Mutating a minibinder against an actinomycete SH3 domain-containing protein

Target, an SH3 domain-containing protein from Actinomycetes (possibly one domain of it): MLERIRAAAVLAVAAAAVTAAPAHATVQSGSGTINDPWVPTRAAHITCQTATLFGNYTPGQGHSDPIATLVQGNYIGVRYITADHYSADVFWHGSSKWGFLLRDCFALN

Starting binder, 86 residues: MSLKELKKLSPSELVLLYIKAKKEGNDELMELVQQVLSNKLGPKKEPPYKAMNKLFDEIEKNEEKLEDPKELKKFVKKYEKKYKNQ

The two are predicted to dock like this:
Amino acid sequence: MLERIRAAAVLAVAAAAVTAAPAHATVQSGSGTINDPWVPTRAAHITCQTATLFGNYTPGQGHSDPIATLVQGNYIGVRYITADHYSADVFWHGSSKWGFLLRDCFALN
Amino acid sequence: MSLKELKKLSPSELVLLYIKAKKEGNDELMELVQQVLSNKLGPKKEPPYKAMNKLFDEIEKNEEKLEDPKELKKFVKKYEKKYKNQ
Repeated sequence: MLERIRAAAVLAVAAAAVTAAPAHATVQSGSGTINDPWVPTRAAHITCQTATLFGNYTPGQGHSDPIATLVQGNYIGVRYITADHYSADVFWHGSSKWGFLLRDCFALN
Repeated sequence: MSLKELKKLSPSELVLLYIKAKKEGNDELMELVQQVLSNKLGPKKEPPYKAMNKLFDEIEKNEEKLEDPKELKKFVKKYEKKYKNQ
């Protein structure tokens, strides 16, 4: 009873607060695949000590065209994760640069 | 602003909106504007991120200059011609 009441009250307050905002201005769509990318991108952060942002990724061939080096904690937006789960198409916030990063070097927030 | 609303804007309006979004620190709007504007002024062949990123670097380098309507029109025409036949 107490846990159900608290959970219901928290959900009701959170739902009311969310629905009170003009939520449709930031509606997330997509599944994060190349054919159905996330729009807007999904917030994430770099987890590796350093991570290279590449201009190109080709499945079976790898990354090429290095653009920049990101560091742990840098804020990115993920557009899609490649089907082989090796790479992701990302936007690097603050720099406004797009590119590809190793999937294993970031975590979704 | 939604992606649908942004797609209706002219390239000049999108450049100015990008500059405004950058000044305001509105990263989400910058990201959306980049996607729409690159389809209008960016390279058409993939994967073009070095060239796409360079377009926005040039906008950022020239923020003050591009607020002048004459310079903005010149900039937009340059990039519309650059990739026209791709």

The site is a set of target strands bearing F91, K97, W98 and F100, bordered by loops that carry V39, P40, T41 and H93. The binder meets it mainly through helices 3 and 4. All structures and binding effects here are computed, and only experiment could confirm them. Each step mutates the template, the best binder so far, and is compared with it.

Step 1. In the presence of E46→G + Y49→H, predicted binding appears greatly diminished. Loop residue E46 has no lasting contact, but Y49, on helix 4, lies against target G55, D89, W98, G99 and F100 and hydrogen bonds to D89. The variant cannot be placed reliably on the target. Histidine probably lacks the surface and reach to replace tyrosine, although the paired change leaves this unproven. The starting binder remains the template.

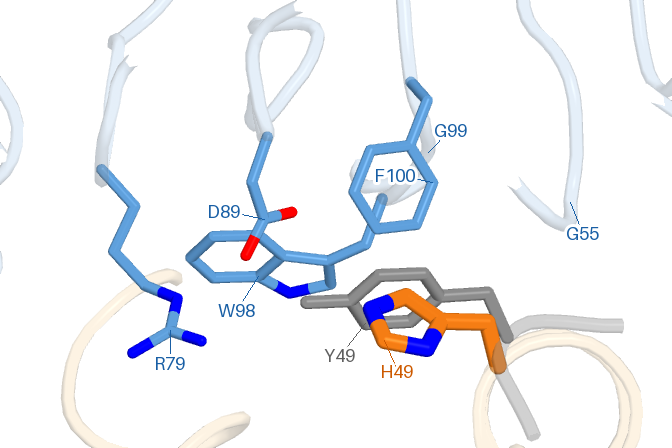
Y49→H with the variant laid onto the earlier pose, showing the old side chain in gray, the new in orange, and target G55, R79, D89, W98, G99 and F100 in blue. Each close-up shows one of several predicted models, with close polar atoms joined by dashes; some don't hold up in repeat predictions, and the text doesn't count them.

Step 2. The verdict on E58→D is essentially unchanged predicted binding. This helix 4 position holds no contact with the target as either acid, so shortening the side chain plausibly matters little. The mutation is not kept.

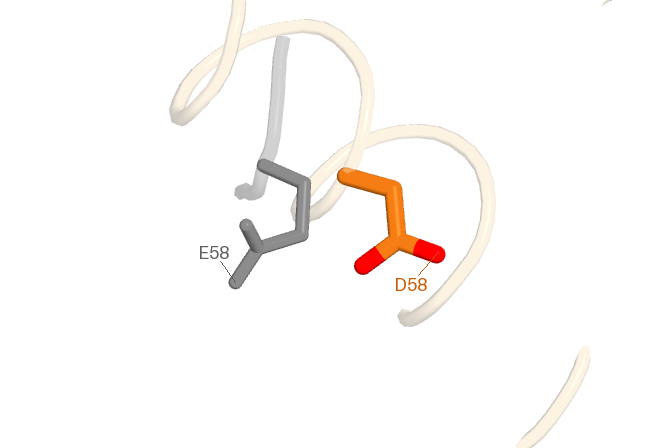
E58→D, with no target residue near enough to draw.

Step 3. For K20→E, the computed direction of binding is level. K20, on helix 2, makes no stable contact, whereas E20 forms a salt bridge with target R6, as does binder E67. Meanwhile binder E46 comes close to the like-charged target D89. That repulsion may offset the gain, or salt bridges outside the main site may be worth little. The template stands.

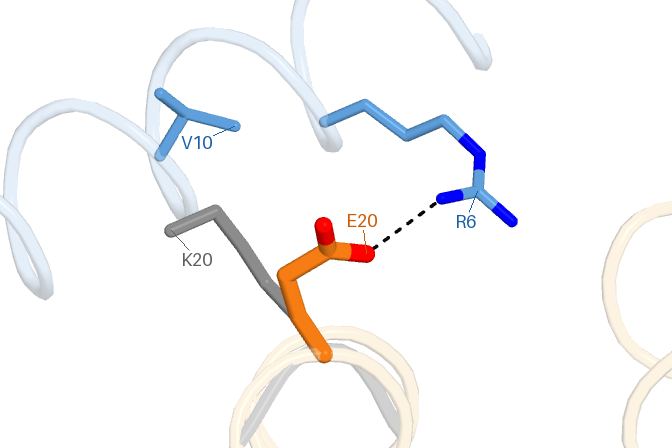
K20→E near target R6 and V10, with the old binder laid onto the new pose.

Step 4. With N53→W present, modelled binding appears sharply diminished. N53, on helix 4, rests against target K97 and hydrogen bonds to the backbone of W98. With tryptophan, no trustworthy complex emerges. A compact amide suits a close approach to a strand's backbone, and a bulky indole probably cannot fit there or reproduce the bond. N53 stays.

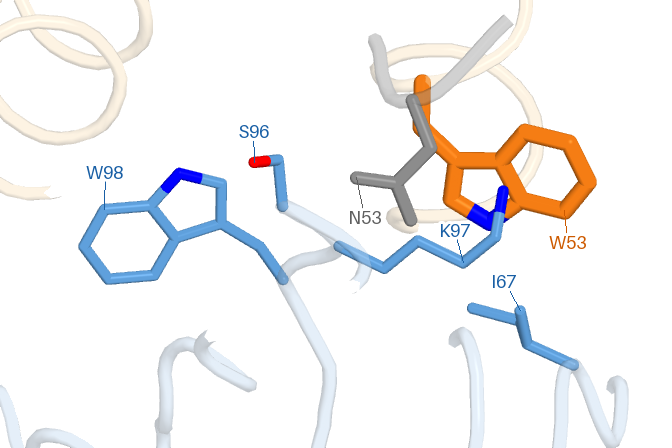
N53→W beside target I67, S96, K97 and W98.

Step 5. The verdict on L32→E is about the same predicted binding. On helix 3, L32 only grazes target V39, and E32 only grazes P40. So marginal a contact seems able to tolerate a charge. The mutation is not carried forward.

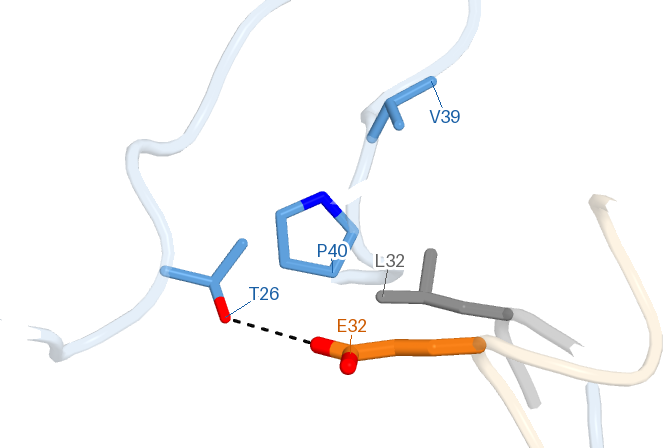
L32→E near target T26, V39 and P40.

Step 6. For E28→Y + P47→T, expected binding moves downward. On helix 3, Y28 settles against target T26 and P40, where E28 had no persistent contact. In the loop before helix 4, P47 leans on target N56, and T47 lets go of it. Losing proline's contact and rigidity may outweigh the new aromatic packing, but the effects cannot be separated. Both mutations are dropped.

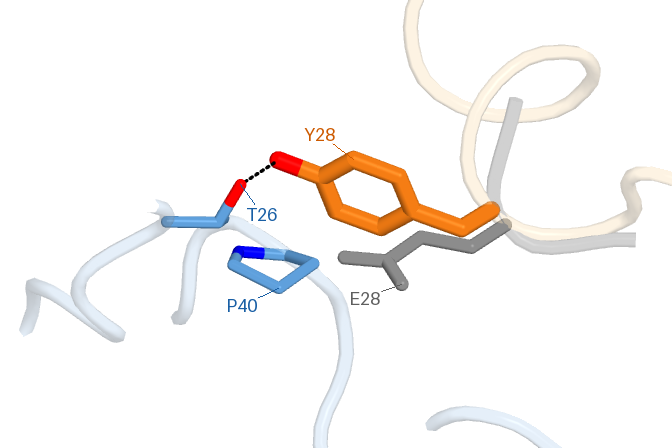
E28→Y with target T26 and P40.

Step 7. In the presence of E46→G + M52→I, predicted binding appears greatly enhanced. The contacts do not explain this. Loop position 46 has no stable partner before or after, and I52, on helix 4, gives up methionine's packing against target W98. Binder D27 also leaves target H93, and binder Q34 loses its bond to the backbone of target S96. Glycine may relax the loop or remove an acid from the vicinity of target D89, but neither mutation can be credited alone. The pair enters the template, and the tolerance of G46 points further to Y49→H as the trouble in step 1.

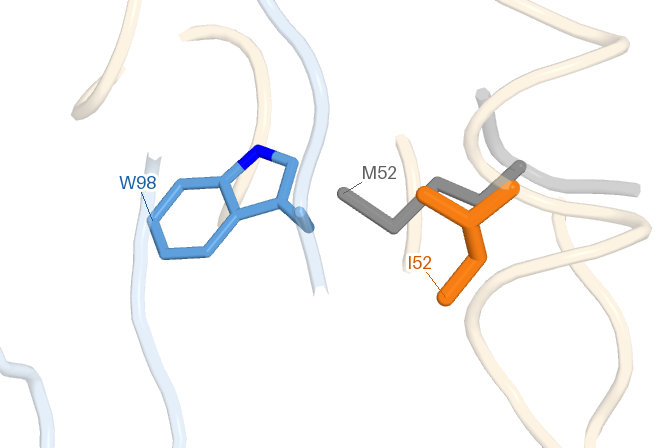
M52→I beside target W98.

Step 8. The verdict on D27→S is improved predicted binding. D27, on helix 3, no longer engages the target, while S27 both touches and hydrogen bonds to target H93. Binder E28 gains a hydrogen bond to target Y75 as it leaves P40, and binder Q34 recovers its bond to the S96 backbone. Binder Y49 loses its packing and backbone bond with target G55. A small, neutral hydroxyl seems to let this end of the helix seat better. S27 joins the template.

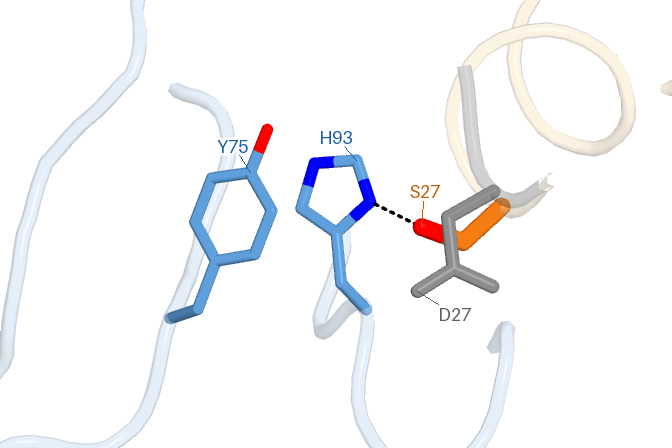
D27→S with target Y75 and H93, the old binder laid onto the new pose.

Step 9. For L32→K + Q35→E, the computed trend in binding is downward. In this template L32 lies against target P40 and Q35 against target W98. K32 loses its contact, and E35 merely brushes target R79 and W98, without a salt bridge. Binder E31 gains contact with target H93 but loses its bond to the T41 backbone, while binder L3 and Q34 stop packing against target V39 and W98, respectively. Charges may suit these ring surfaces poorly, though step 5 tolerated one at position 32. Neither mutation is kept.

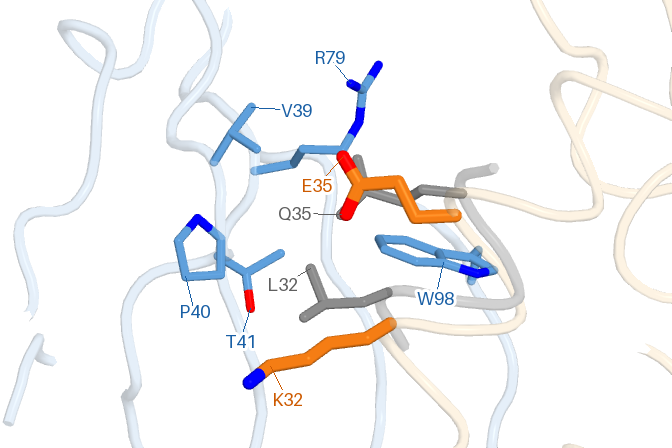
L32→K + Q35→E among target V39, P40, T41, R79 and W98.

Step 10. With S27→N + E60→N present, modelled binding appears diminished. N27 loses serine's hold on target H93, and N60, on helix 4, loses a faint contact with target S96. The binder repositions, gaining contacts with target R79, N56 and G55 but breaking the bonds from binder E28 and Q34 to target Y75 and S96. This largely reverses step 8, making position 27 the likelier cause. The template is unchanged.

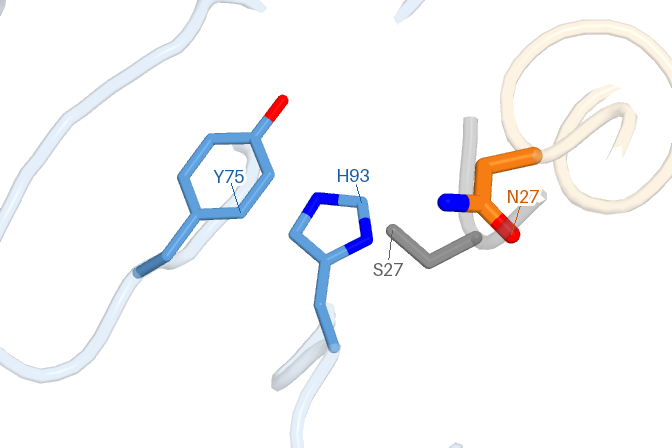
S27→N near target Y75 and H93.

Step 11. The verdict on L16→F + S27→T is much reduced predicted binding. T27 preserves both the packing and the hydrogen bond with target H93, and position 16, on helix 2, stays out of contact, yet the binder sits differently. The contacts offer no explanation. Phenylalanine could disturb the binder's own packing, or threonine's extra methyl could nudge helix 3. Both are set aside.

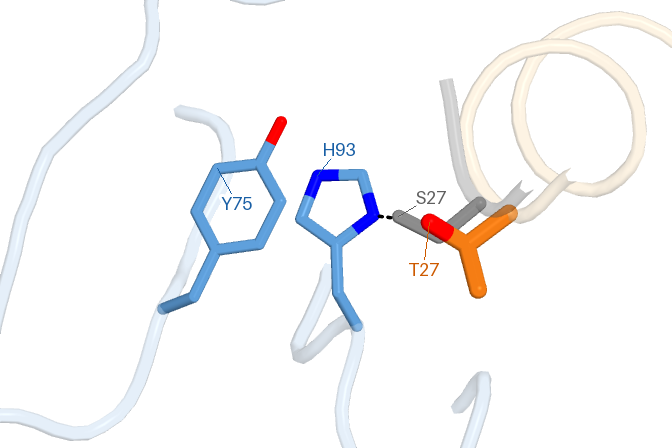
S27→T near target Y75 and H93.

Step 12. For L17→K + K20→M, expected binding stays about level. Neither helix 2 position has a lasting target contact before or after, which probably accounts for the tolerance. Binder E28 adds packing against target Y75 without evident benefit. The template stands.

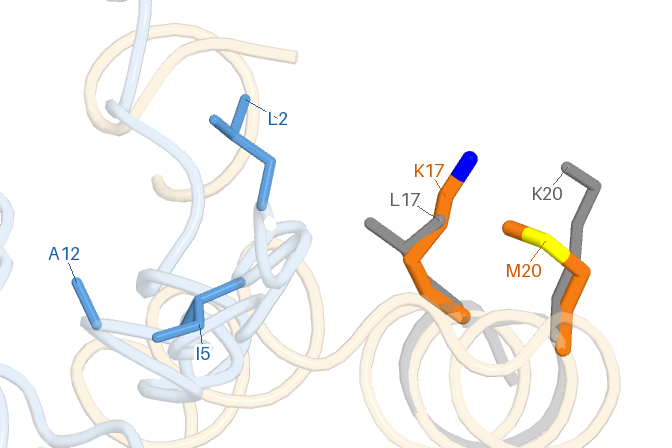
L17→K + K20→M with target L2, I5 and A12.

Step 13. In the presence of S27→W + N53→H, predicted binding appears severely diminished. Rings replace the small polar groups that bond to target H93 and the W98 backbone, and no dependable binding geometry is found. Crowding at either position could be responsible. Neither mutation is retained.

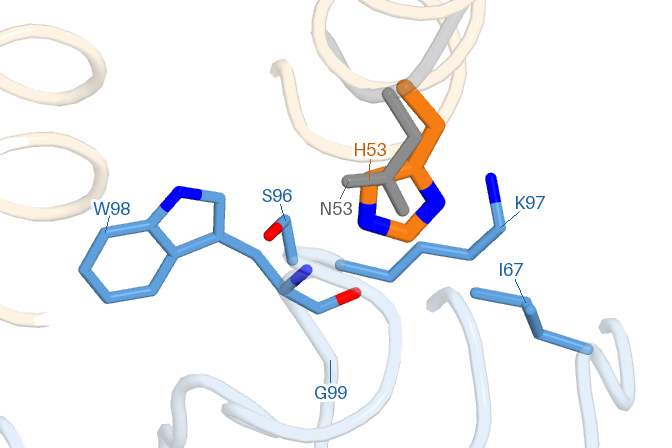
N53→H with target I67, S96, K97, W98 and G99, the variant laid onto the earlier pose.

Step 14. The verdict on M30→H + N53→Y is greatly reduced predicted binding. M30, on helix 3, only skims target S96, whereas N53 engages target K97 and W98. The variant's placement is too uncertain to assign contacts. Given step 4, another large ring at position 53 is the main suspect. Both mutations are discarded.

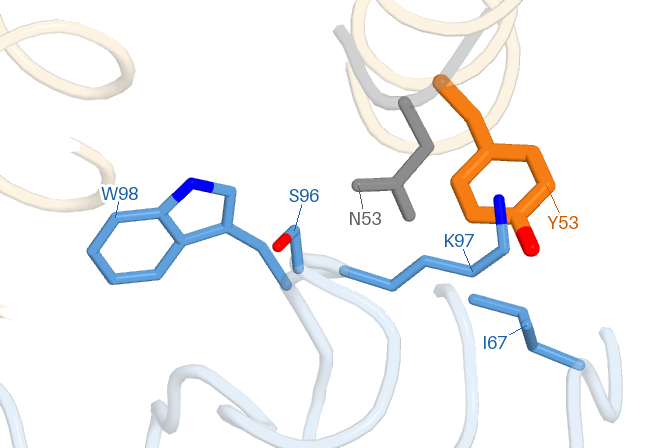
N53→Y with target I67, S96, K97 and W98, the variant laid onto the earlier pose.

Step 15. For L3→I + K45→P, the computed direction of binding is upward. I3, on helix 1, keeps leucine's hydrophobic contact with target V39, and loop position 45 remains without a partner. Nearby, binder P48 now rests on target N56, and binder Y49 regains its packing and backbone bond with target G55. Binder Q34 stops packing against target W98. Proline may stiffen the loop in a shape that presents Y49 well, though I3 could also contribute. Both enter the template.

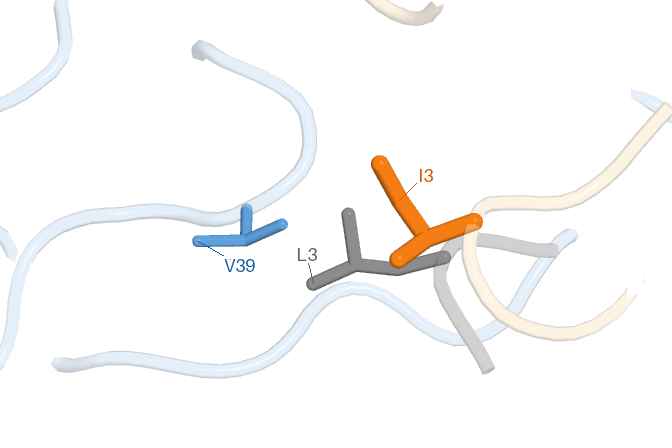
L3→I beside target V39.

Step 16. With E28→L + I52→Q present, modelled binding appears largely unaffected. L28 exchanges glutamate's hydrogen bond and packing with target Y75 for contact with target H93. Q52, like I52, makes only glancing contact with target W98. Both positions seem permissive, unless their effects cancel. The template is kept.

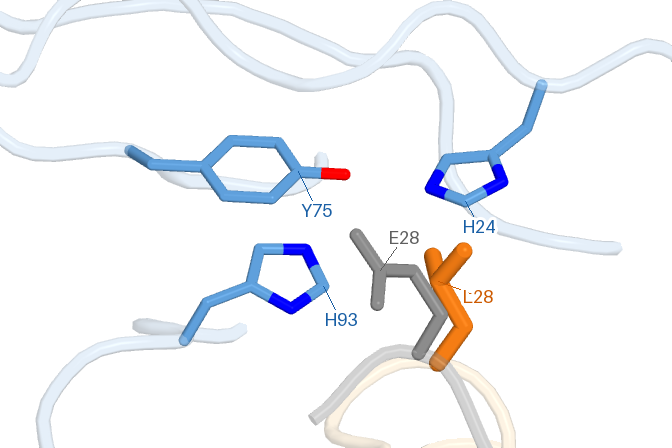
E28→L among target H24, Y75 and H93.

Step 17. The verdict on E31→W + N53→I is much reduced predicted binding. E31, on helix 3, hydrogen bonds to target T41, including its backbone, and lies against F91 and W98. Tryptophan cannot accept hydrogen bonds as a carboxylate does, and isoleucine has no polar group for the target W98 backbone. No credible complex results, and either loss might suffice. Neither mutation is kept.

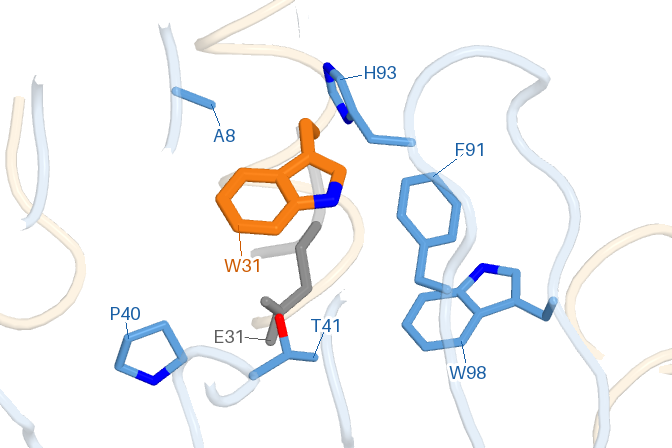
E31→W among target A8, P40, T41, F91, H93 and W98.

Step 18. For N53→S + D57→S, expected binding moves steeply downward. S53 still bonds to the backbone of target W98 but no longer lies against K97, and S57, also on helix 4, forfeits aspartate's salt bridge to that lysine. The binder moves, gaining contacts with target V39, R79 and W98 while its S27 and E28 release target H93 and Y75. The backbone bond alone appears insufficient once the hold on K97 is gone. The template stands.

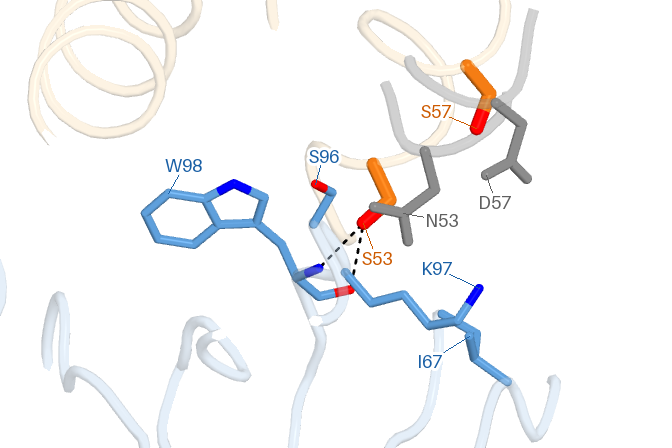
N53→S + D57→S with target I67, S96, K97 and W98.

The best design is the template from step 15, carrying L3→I + D27→S + K45→P + E46→G + M52→I. It is predicted to bind far better than the starting binder, with a confidently modelled interface.

Final binder: MSIKELKKLSPSELVLLYIKAKKEGNSELMELVQQVLSNKLGPKPGPPYKAINKLFDEIEKNEEKLEDPKELKKFVKKYEKKYKNQ

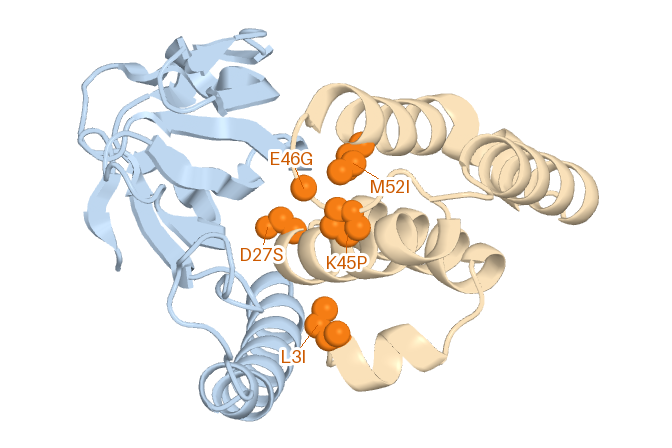
The whole final complex, with the target in pale blue, the binder in pale orange and side chains that differ from the start as orange spheres.

The predictions favor a binder that surrounds target W98 and anchors itself with polar groups on either side. On helix 4, they favor tyrosine at 49, covering the target's G55 and W98–F100 surface and hydrogen bonding to R79 and D89. Asparagine at 53 both bonds to the W98 backbone and lies against K97, and an acid at 57 pairs with that lysine. On helix 3, they favor serine at 27 for target H93, glutamate at 31 for T41, and neutral glutamines at 34 and 35 around W98. Hydrophobic residues at binder positions 3 and 32 meet target V39 and P40.

The favored loop before helix 4 has proline at 45 and glycine at 46, and retains P47 and P48 against target F100 and N56. Its mutations arrived in pairs, so their separate value is uncertain. Binder positions 17, 20, 28, 52 and 58 appear more forgiving.

The predictions argue against replacing N53, especially with a large ring, and against giving up the hold on target K97. With less certainty, since the changes were paired, they also disfavor replacing Y49 or E31, enlarging S27 or L16, and charging positions 32 and 35 together. Extra contacts at the margins do not by themselves improve predicted binding.